# Editing a minibinder against the sigma factor SigE

An arginine on one of the target's helices offered a binder both a charged tip and a long nonpolar stem, next to a patch of aromatic and leucine side chains. The target was the ECF RNA polymerase sigma factor SigE from Planctomycetia, and the binder was an 84-residue helical miniprotein. None of these binders was made or assayed, so every structure and binding effect here is a prediction.

Target sequence: MASETQPDWACLVDKHAERVFRIAYRILGSVQDAEDVSQNVFSEAVKLHAAGPIQSWLGLFVRLASLRALDMRRSRRSVLQLIESDRATQSGPAEEAIGAELAVWLREATSRLPDQQAAVFSLTYYEHLDRGTIAEVLEIEPEAVSTCLYKARKRLRSELQVLDGGTE

Starting binder: MDIKELYKKYGGKDPEVVKEVMRRLFPAAEEFAEKVLKKRKGGGSSSEDERESLIYYLFVRLAQNLRYRVNSDKSLEEAFRELL

The predicted pose of the binder on its target:
Amino acid sequence: MASETQPDWACLVDKHAERVFRIAYRILGSVQDAEDVSQNVFSEAVKLHAAGPIQSWLGLFVRLASLRALDMRRSRRSVLQLIESDRATQSGPAEEAIGAELAVWLREATSRLPDQQAAVFSLTYYEHLDRGTIAEVLEIEPEAVSTCLYKARKRLRSELQVLDGGTE
Amino acid sequence: MDIKELYKKYGGKDPEVVKEVMRRLFPAAEEFAEKVLKKRKGGGSSSEDERESLIYYLFVRLAQNLRYRVNSDKSLEEAFRELL
Repeated sequence: MASETQPDWACLVDKHAERVFRIAYRILGSVQDAEDVSQNVFSEAVKLHAAGPIQSWLGLFVRLASLRALDMRRSRRSVLQLIESDRATQSGPAEEAIGAELAVWLREATSRLPDQQAAVFSLTYYEHLDRGTIAEVLEIEPEAVSTCLYKARKRLRSELQVLDGGTE
Repeated sequence: MDIKELYKKYGGKDPEVVKEVMRRLFPAAEEFAEKVLKKRKGGGSSSEDERESLIYYLFVRLAQNLRYRVNSDKSLEEAFRELL
């Protein structure tokens, strides 16, 4: 009965693959791992659709990308992803490499956040989702989203050695 | 040494240089956000959450686009204004 409306899977992949990859990559820091998560996300979406109606494809893909990247991160315990060789496949001109280095630093700082804080920070500032949407996606209370965001900001600020209102 | 000179001199590949550039960008984002919020409020104060949201929005967006600063005559203030 739930298969009455078959989604256009090619269209869904075309619409969402870049976002899924970006979310996973920001959490994992590895092109290969982000591609692996991306494949798993779309495979899982197919299974979830078969099991029941999907309220929001965007919400589902954002949720799956976030949670599966966090799962892989915990499974690997890869605090060492800092030594990632950049996979060369993303290499560009020196000017683009300079911009890439700053983006890599910020991604790594995000990955050093506790799991839920990393997800909330990434969804807020990279995906521009509001508190309610993030709460729904991550299946947590809106107040928990606010607390995670506050803690994430505090940790990042500490890591940059920037103080709220002064260093000395 | 300002951010553009630091980044050009070291090429931006040294993690410590990158961290230093990021450290200098954050106060610049704070200063600009305060300007924007004071103008919008007509002198009233903004909520802590509103202020923090704008600061981090500017900071993240500029960090992702900083290469234009190295190859541009634009000031950081102009760069931040364009991100709004």

In the starting model, the binder's third helix lay against that arginine, Arg153, and the target's Phe121, Tyr125 and Tyr126. Its second helix covered the target's Leu102 and Trp105 and reached toward Arg157. Each round edited the best design so far, called the reference, and was compared with it.

## Round 1: Val18Thr

Val18Thr left predicted affinity essentially unchanged. Valine in the binder's second helix had touched the target's Glu101, Leu102 and Trp105. Threonine, similar in shape but carrying a hydroxyl, kept Leu102, lost Trp105 and hydrogen-bonded to Glu101. The polar gain may have offset the nonpolar loss, and the reference kept valine.

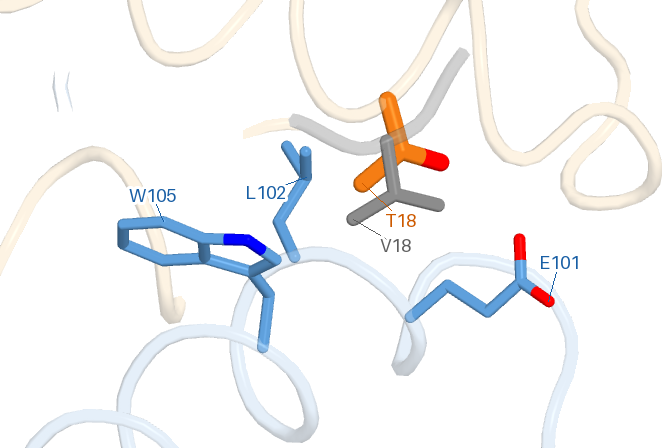
Val18Thr beside target Glu101, Leu102 and Trp105, with the old side chain gray, the new one orange and target residues blue. Only one of the repeated predictions is pictured each time, with dashes for its possible hydrogen bonds; the text follows the consensus of the predictions, so the two can differ.

## Round 2: Ser53Ala

Ser53Ala was predicted to weaken binding. The serine, in the third helix, had hydrogen-bonded to the target's Arg153, which alanine's methyl group cannot do. The variant could not be placed reliably on the target, so its contacts were unknown, but a polar group probably suited this charged neighborhood better. The edit was dropped.

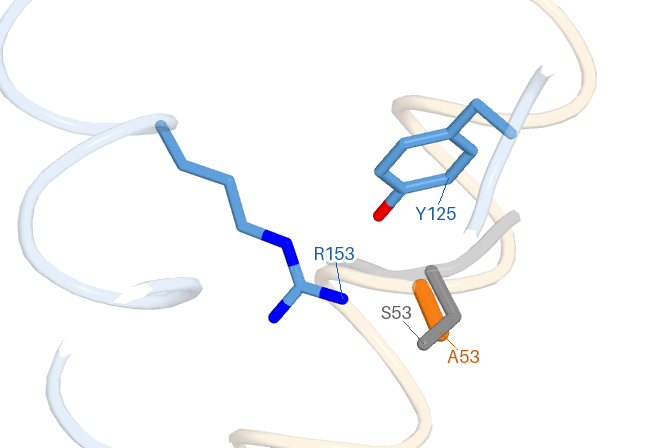
Ser53Ala with target Tyr125 and Arg153.

## Round 3: Tyr7Phe/Glu30Pro/Tyr56Asn

With Tyr7Phe/Glu30Pro/Tyr56Asn, computed binding went down sharply, and no dependable binding arrangement emerged. The binder's Tyr7 had only grazed the target, whereas Glu30 had formed a salt bridge with target Arg157. Tyr56 had nestled among the target's Phe121, Tyr125, Arg153 and Leu156. Proline removes the charge and can disrupt a helix, while asparagine replaces a broad ring with a small polar group. Either could have done the damage, and all three edits were discarded.

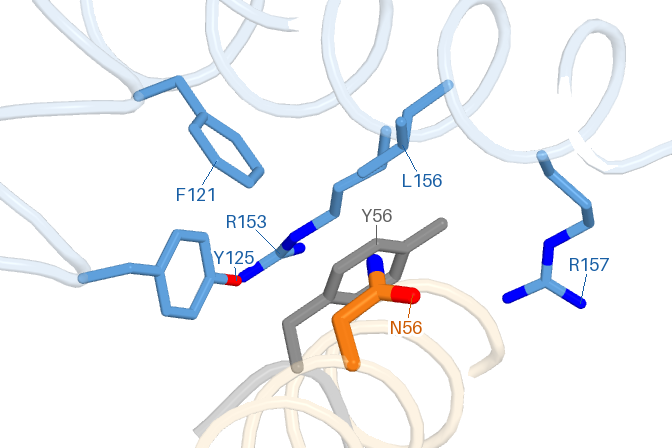
Tyr56Asn, laid onto the earlier design's pose, with target Phe121, Tyr125, Arg153, Leu156 and Arg157.

## Round 4: Val21Ile/Leu66Ile

Val21Ile/Leu66Ile made no appreciable difference to computed binding. These positions, on the second and third helices, both rested against the target's Leu102 before and after. That leucine seemed to accept aliphatic partners of somewhat different shapes. The reference stayed as it was.

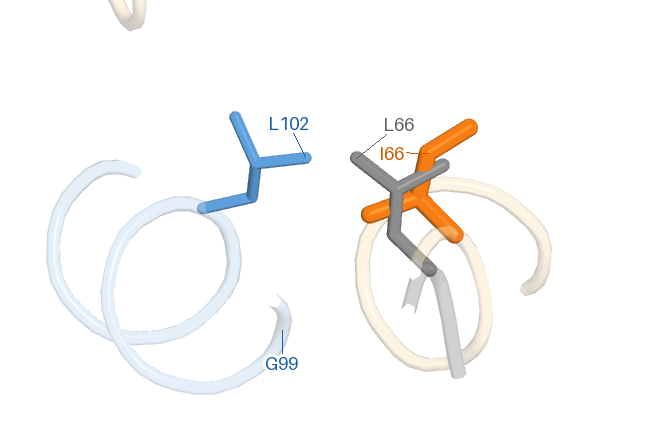
Leu66Ile near target Gly99 and Leu102.

## Round 5: Lys19Ile/Val60Tyr

Lys19Ile/Val60Tyr was predicted to impair binding severely. The binder's Lys19 had made only glancing contact with target residues 159 to 161, but Val60 had sat among Leu106, Phe121, Tyr125 and Tyr126. Tyrosine may have been too bulky for that space. With the variant's placement uncertain and two edits made together, this remained an inference, and neither was kept.

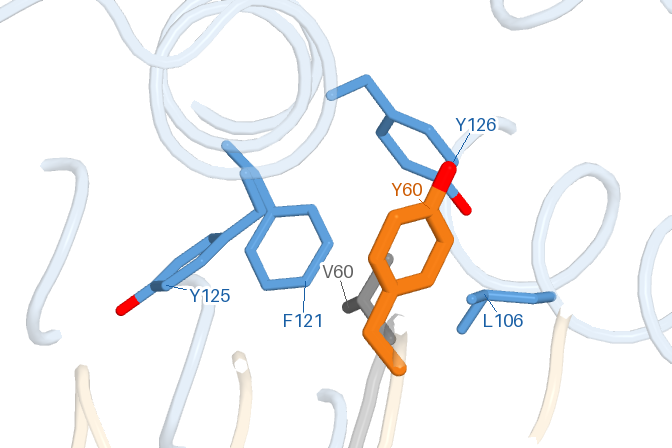
Val60Tyr, laid onto the earlier design's pose, with target Leu106, Phe121, Tyr125 and Tyr126.

## Round 6: Tyr56Val/Ala63Leu

Predicted affinity decreased steeply with Tyr56Val/Ala63Leu, and the modelled complex was unreliable. Valine is nonpolar but probably too short to span the surface the tyrosine had covered, from target Phe121 to Arg153. The binder's Ala63 had just brushed target Leu102 and Leu106, so a leucine there might also have crowded the interface. The pair was rejected.

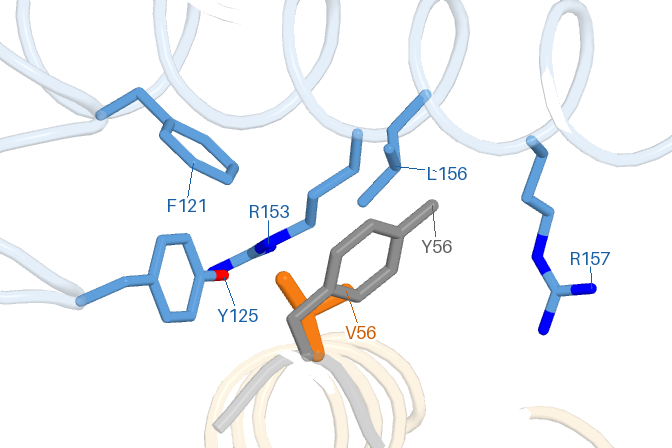
Tyr56Val with target Phe121, Tyr125, Arg153, Leu156 and Arg157.

## Round 7: Pro15Arg/Phe26Met/Tyr56Arg

Computed binding went down with Pro15Arg/Phe26Met/Tyr56Arg, again without a trustworthy placement. In the second helix, Pro15 had made no consistent contact, while Phe26 had leaned on the target's Arg157 and Val162. Arginine at binder position 56 would bring positive charge close to target Arg153 and Arg157, a plausible but unisolated cause. The starting design remained the reference.

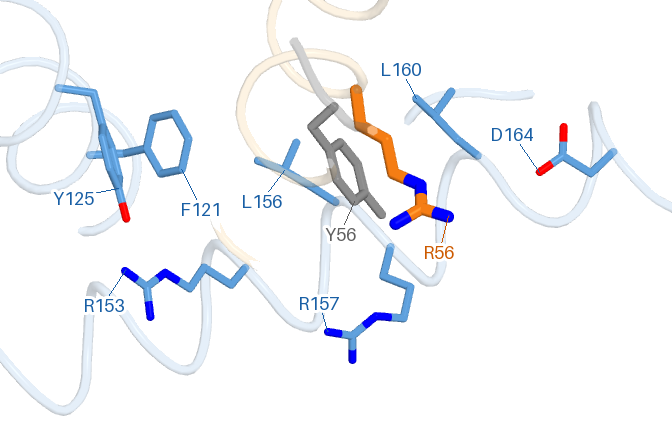
Tyr56Arg with target Phe121, Tyr125, Arg153, Leu156, Arg157, Leu160 and Asp164.

## Round 8: Glu52Asp/Tyr56Phe

After Glu52Asp/Tyr56Phe, predicted affinity held about level. Aspartate, like the longer glutamate, touched the target's Arg153 and formed a salt bridge with Arg157. Phenylalanine kept the tyrosine's packing partners and added Arg157, but lost a hydrogen bond to the Arg153 backbone. Elsewhere, the binder's Lys19 and Arg23 gained contacts with target Leu163 and Asp164, respectively, while Ser53 lost its hydrogen bond. The pair was not adopted.

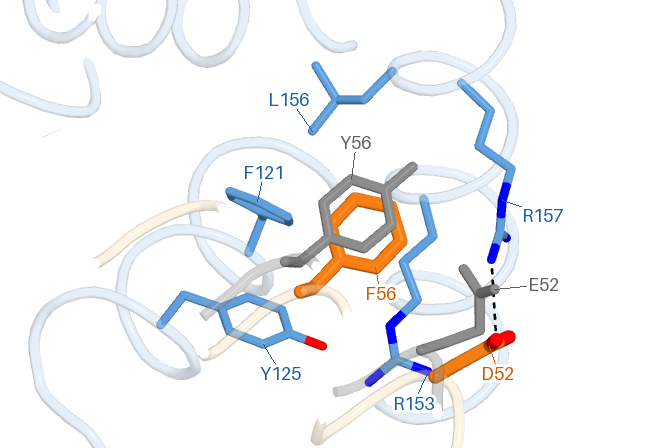
Glu52Asp/Tyr56Phe with target Phe121, Tyr125, Arg153, Leu156 and Arg157.

## Round 9: Arg23Lys

Arg23Lys was predicted to leave binding much as it was. The arginine, in the second helix, had hydrogen-bonded to the target's Gln161 and the backbone of Leu160. Lysine touched Asp164 instead, and the binder's Arg67 picked up target Gly99. Those hydrogen bonds thus appeared replaceable, though the reference kept arginine.

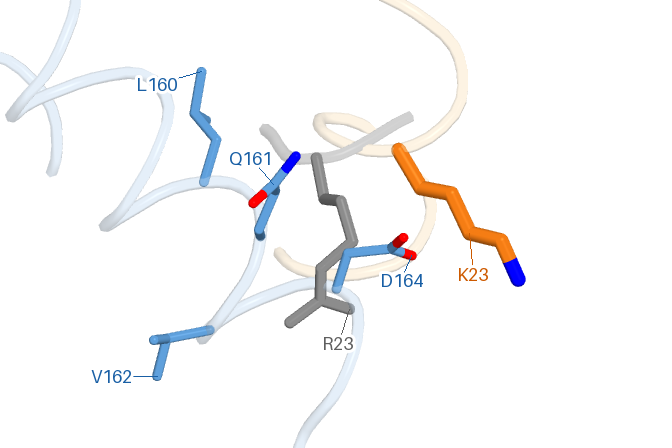
Arg23Lys with target Leu160, Gln161, Val162 and Asp164.

## Round 10: Tyr56Phe

Tyr56Phe alone was predicted to strengthen binding. The ring gave up its hydrogen bond to the target's Arg153 backbone, retained Phe121, Tyr125, Arg153 and Leu156, and added Arg157. The binder's Tyr57 and Arg67 also gained contact with target Tyr125 and Gly99, respectively.

Burying a hydroxyl costs its interactions with water, so a plain ring may have better suited this pocket of nonpolar side chains and arginine stems. The result also suggested that Glu52Asp had cancelled the benefit in round 8. This variant became the reference.

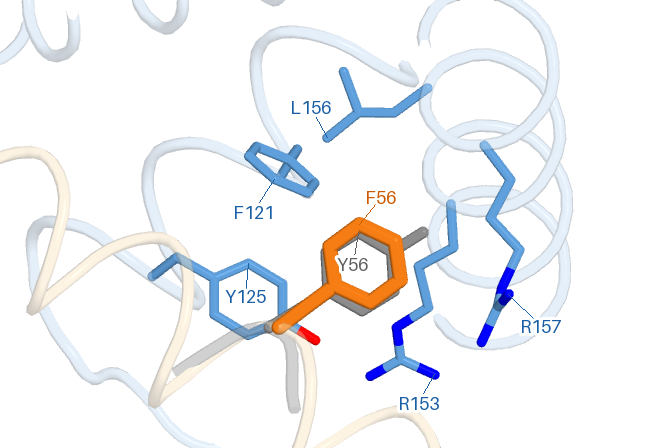
Tyr56Phe with target Phe121, Tyr125, Arg153, Leu156 and Arg157.

## Round 11: Phe26Leu/Val60Ala

Phe26Leu/Val60Ala brought a large decrease in predicted affinity. Leucine preserved the phenylalanine's contacts in the current reference, target Arg157 and Leu160. Alanine, however, reached only Tyr125, losing Leu106, Phe121 and Tyr126. The binder shifted, and its Asp49, Glu52 and Arg67 lost contacts with target Arg131, Arg153 and Gly99, respectively. An underfilled pocket at position 60 was the likelier cause, and neither edit was carried forward.

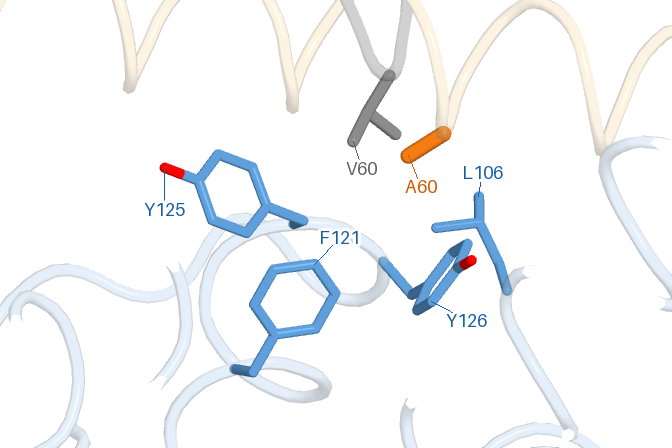
Val60Ala with target Leu106, Phe121, Tyr125 and Tyr126.

## Round 12: Lys8Arg/Phe26Leu/Asp49Glu

Computed binding went up with Lys8Arg/Phe26Leu/Asp49Glu. Position 8, in the first helix, had no lasting target contact either way. Leu26 kept the target's Arg157 but not Leu160, and Glu49 kept the salt bridge with Arg153 but not that with Arg131. The binder's Met22 gained target Leu106, while Ser53 lost its hydrogen bond and Tyr57 its contact with Tyr125.

These contacts did not explain the gain, and no single edit could be credited. Still, leucine at 26 was evidently tolerated, which pointed further to Val60Ala in round 11. All three edits entered the reference.

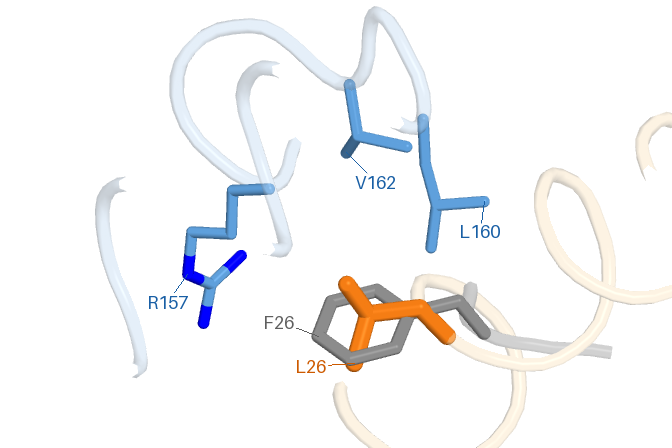
Phe26Leu with target Arg157, Leu160 and Val162.

## Round 13: Ser53Asp/Leu66Ile

Ser53Asp/Leu66Ile was predicted to improve binding. Serine had by now only skimmed the target's Tyr125 and Arg153. Aspartate hydrogen-bonded to Tyr125 and formed salt bridges with Arg131 and Arg153, and the binder's Glu49 regained Arg131. Ile66 touched target Leu102 just as leucine had.

A carboxylate complementing the arginines was the probable source of the gain, especially as Leu66Ile had been part of a neutral pair in round 4, although Ser53Asp was not tried alone. Both edits were carried forward.

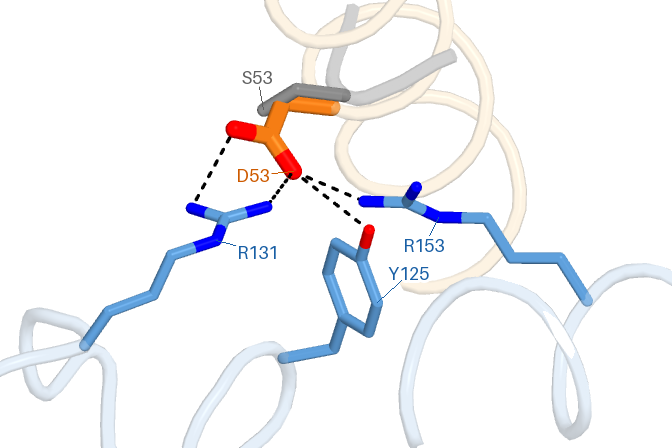
Ser53Asp with target Tyr125, Arg131 and Arg153.

## Round 14: Ala28Glu

Computed binding hardly moved with Ala28Glu. Neither side chain at this second-helix position engaged the target consistently, so the added charge had no evident partner there. The binder's Arg23 gained a contact with target Leu160, but the reference was unchanged.

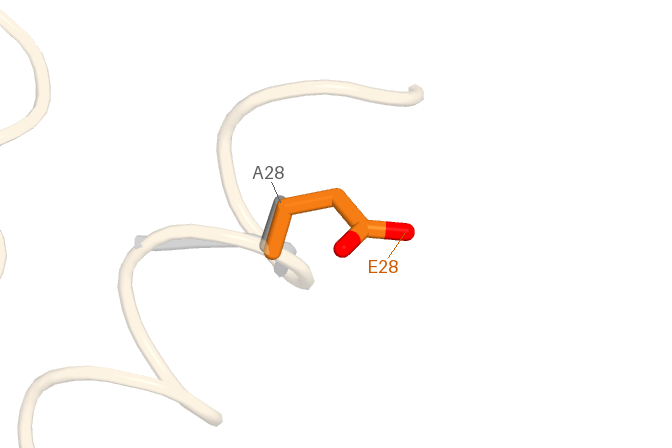
Ala28Glu, with no target residue near enough to be drawn.

## Round 15: Leu26Ala

Leu26Ala was predicted to weaken binding greatly. In this reference the leucine lay against the target's Val162, whereas alanine held no contact. Along the same helix, Val18 lost target Trp105 and Lys19 lost its hydrogen bond to the Glu159 backbone, while Tyr7, on the first helix, lost Gly99. New contacts from the binder's Arg23 to Asp164 and Tyr57 to Tyr125 did not compensate. A bulky side chain at 26 may have helped seat the second helix, and leucine stayed.

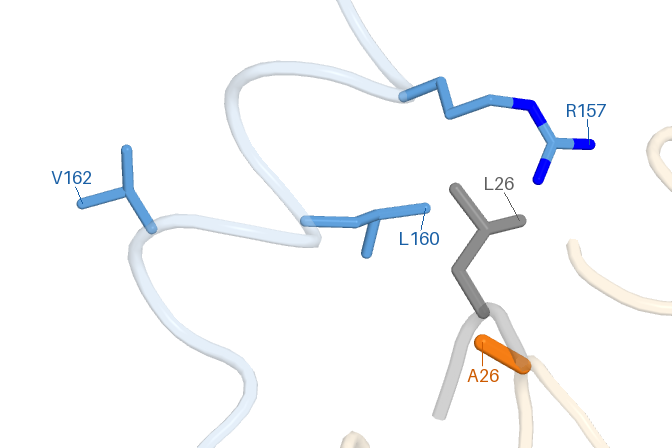
Leu26Ala with target Arg157, Leu160 and Val162.

## The final design

The best design was that of round 13, carrying Lys8Arg/Phe26Leu/Asp49Glu/Ser53Asp/Tyr56Phe/Leu66Ile. Its predicted binding was far stronger than that of the start, and its interface was modelled with confidence.

Final binder: MDIKELYRKYGGKDPEVVKEVMRRLLPAAEEFAEKVLKKRKGGGSSSEEEREDLIFYLFVRLAQNIRYRVNSDKSLEEAFRELL

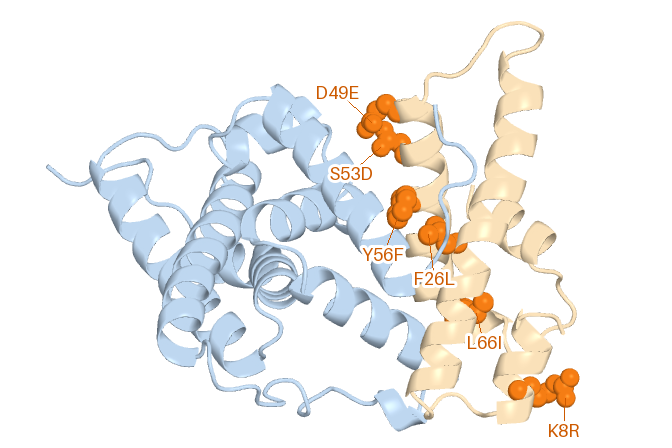
The whole final complex, with the target pale blue, the binder pale orange and side chains that differ from the start as orange spheres.

## What this target wants from a binder

The predictions favored a nonpolar center on the binder's third helix. Phenylalanine suited position 56, against target Phe121, Tyr125, Leu156 and the stems of Arg153 and Arg157. Valine suited position 60, among Leu106, Phe121, Tyr125 and Tyr126. Beside this center they favored acidic side chains, with the binder's Glu49 and Asp53 facing target Arg131 and Arg153, and Glu30 and Glu52 facing Arg157.

The best model also kept a bulky nonpolar residue at binder position 26 and covered the target's Leu102 with Val18, Val21, Met22 and Ile66. Conservative swaps at 18, 21, 23 and 66 changed predicted binding little, as did a charge at 28.

The clearest things to avoid, according to the predictions, were alanine at 26 or 53, each tried alone. Variants with asparagine, valine or arginine at 56, or alanine or tyrosine at 60, also fared worse, though always in the company of other edits.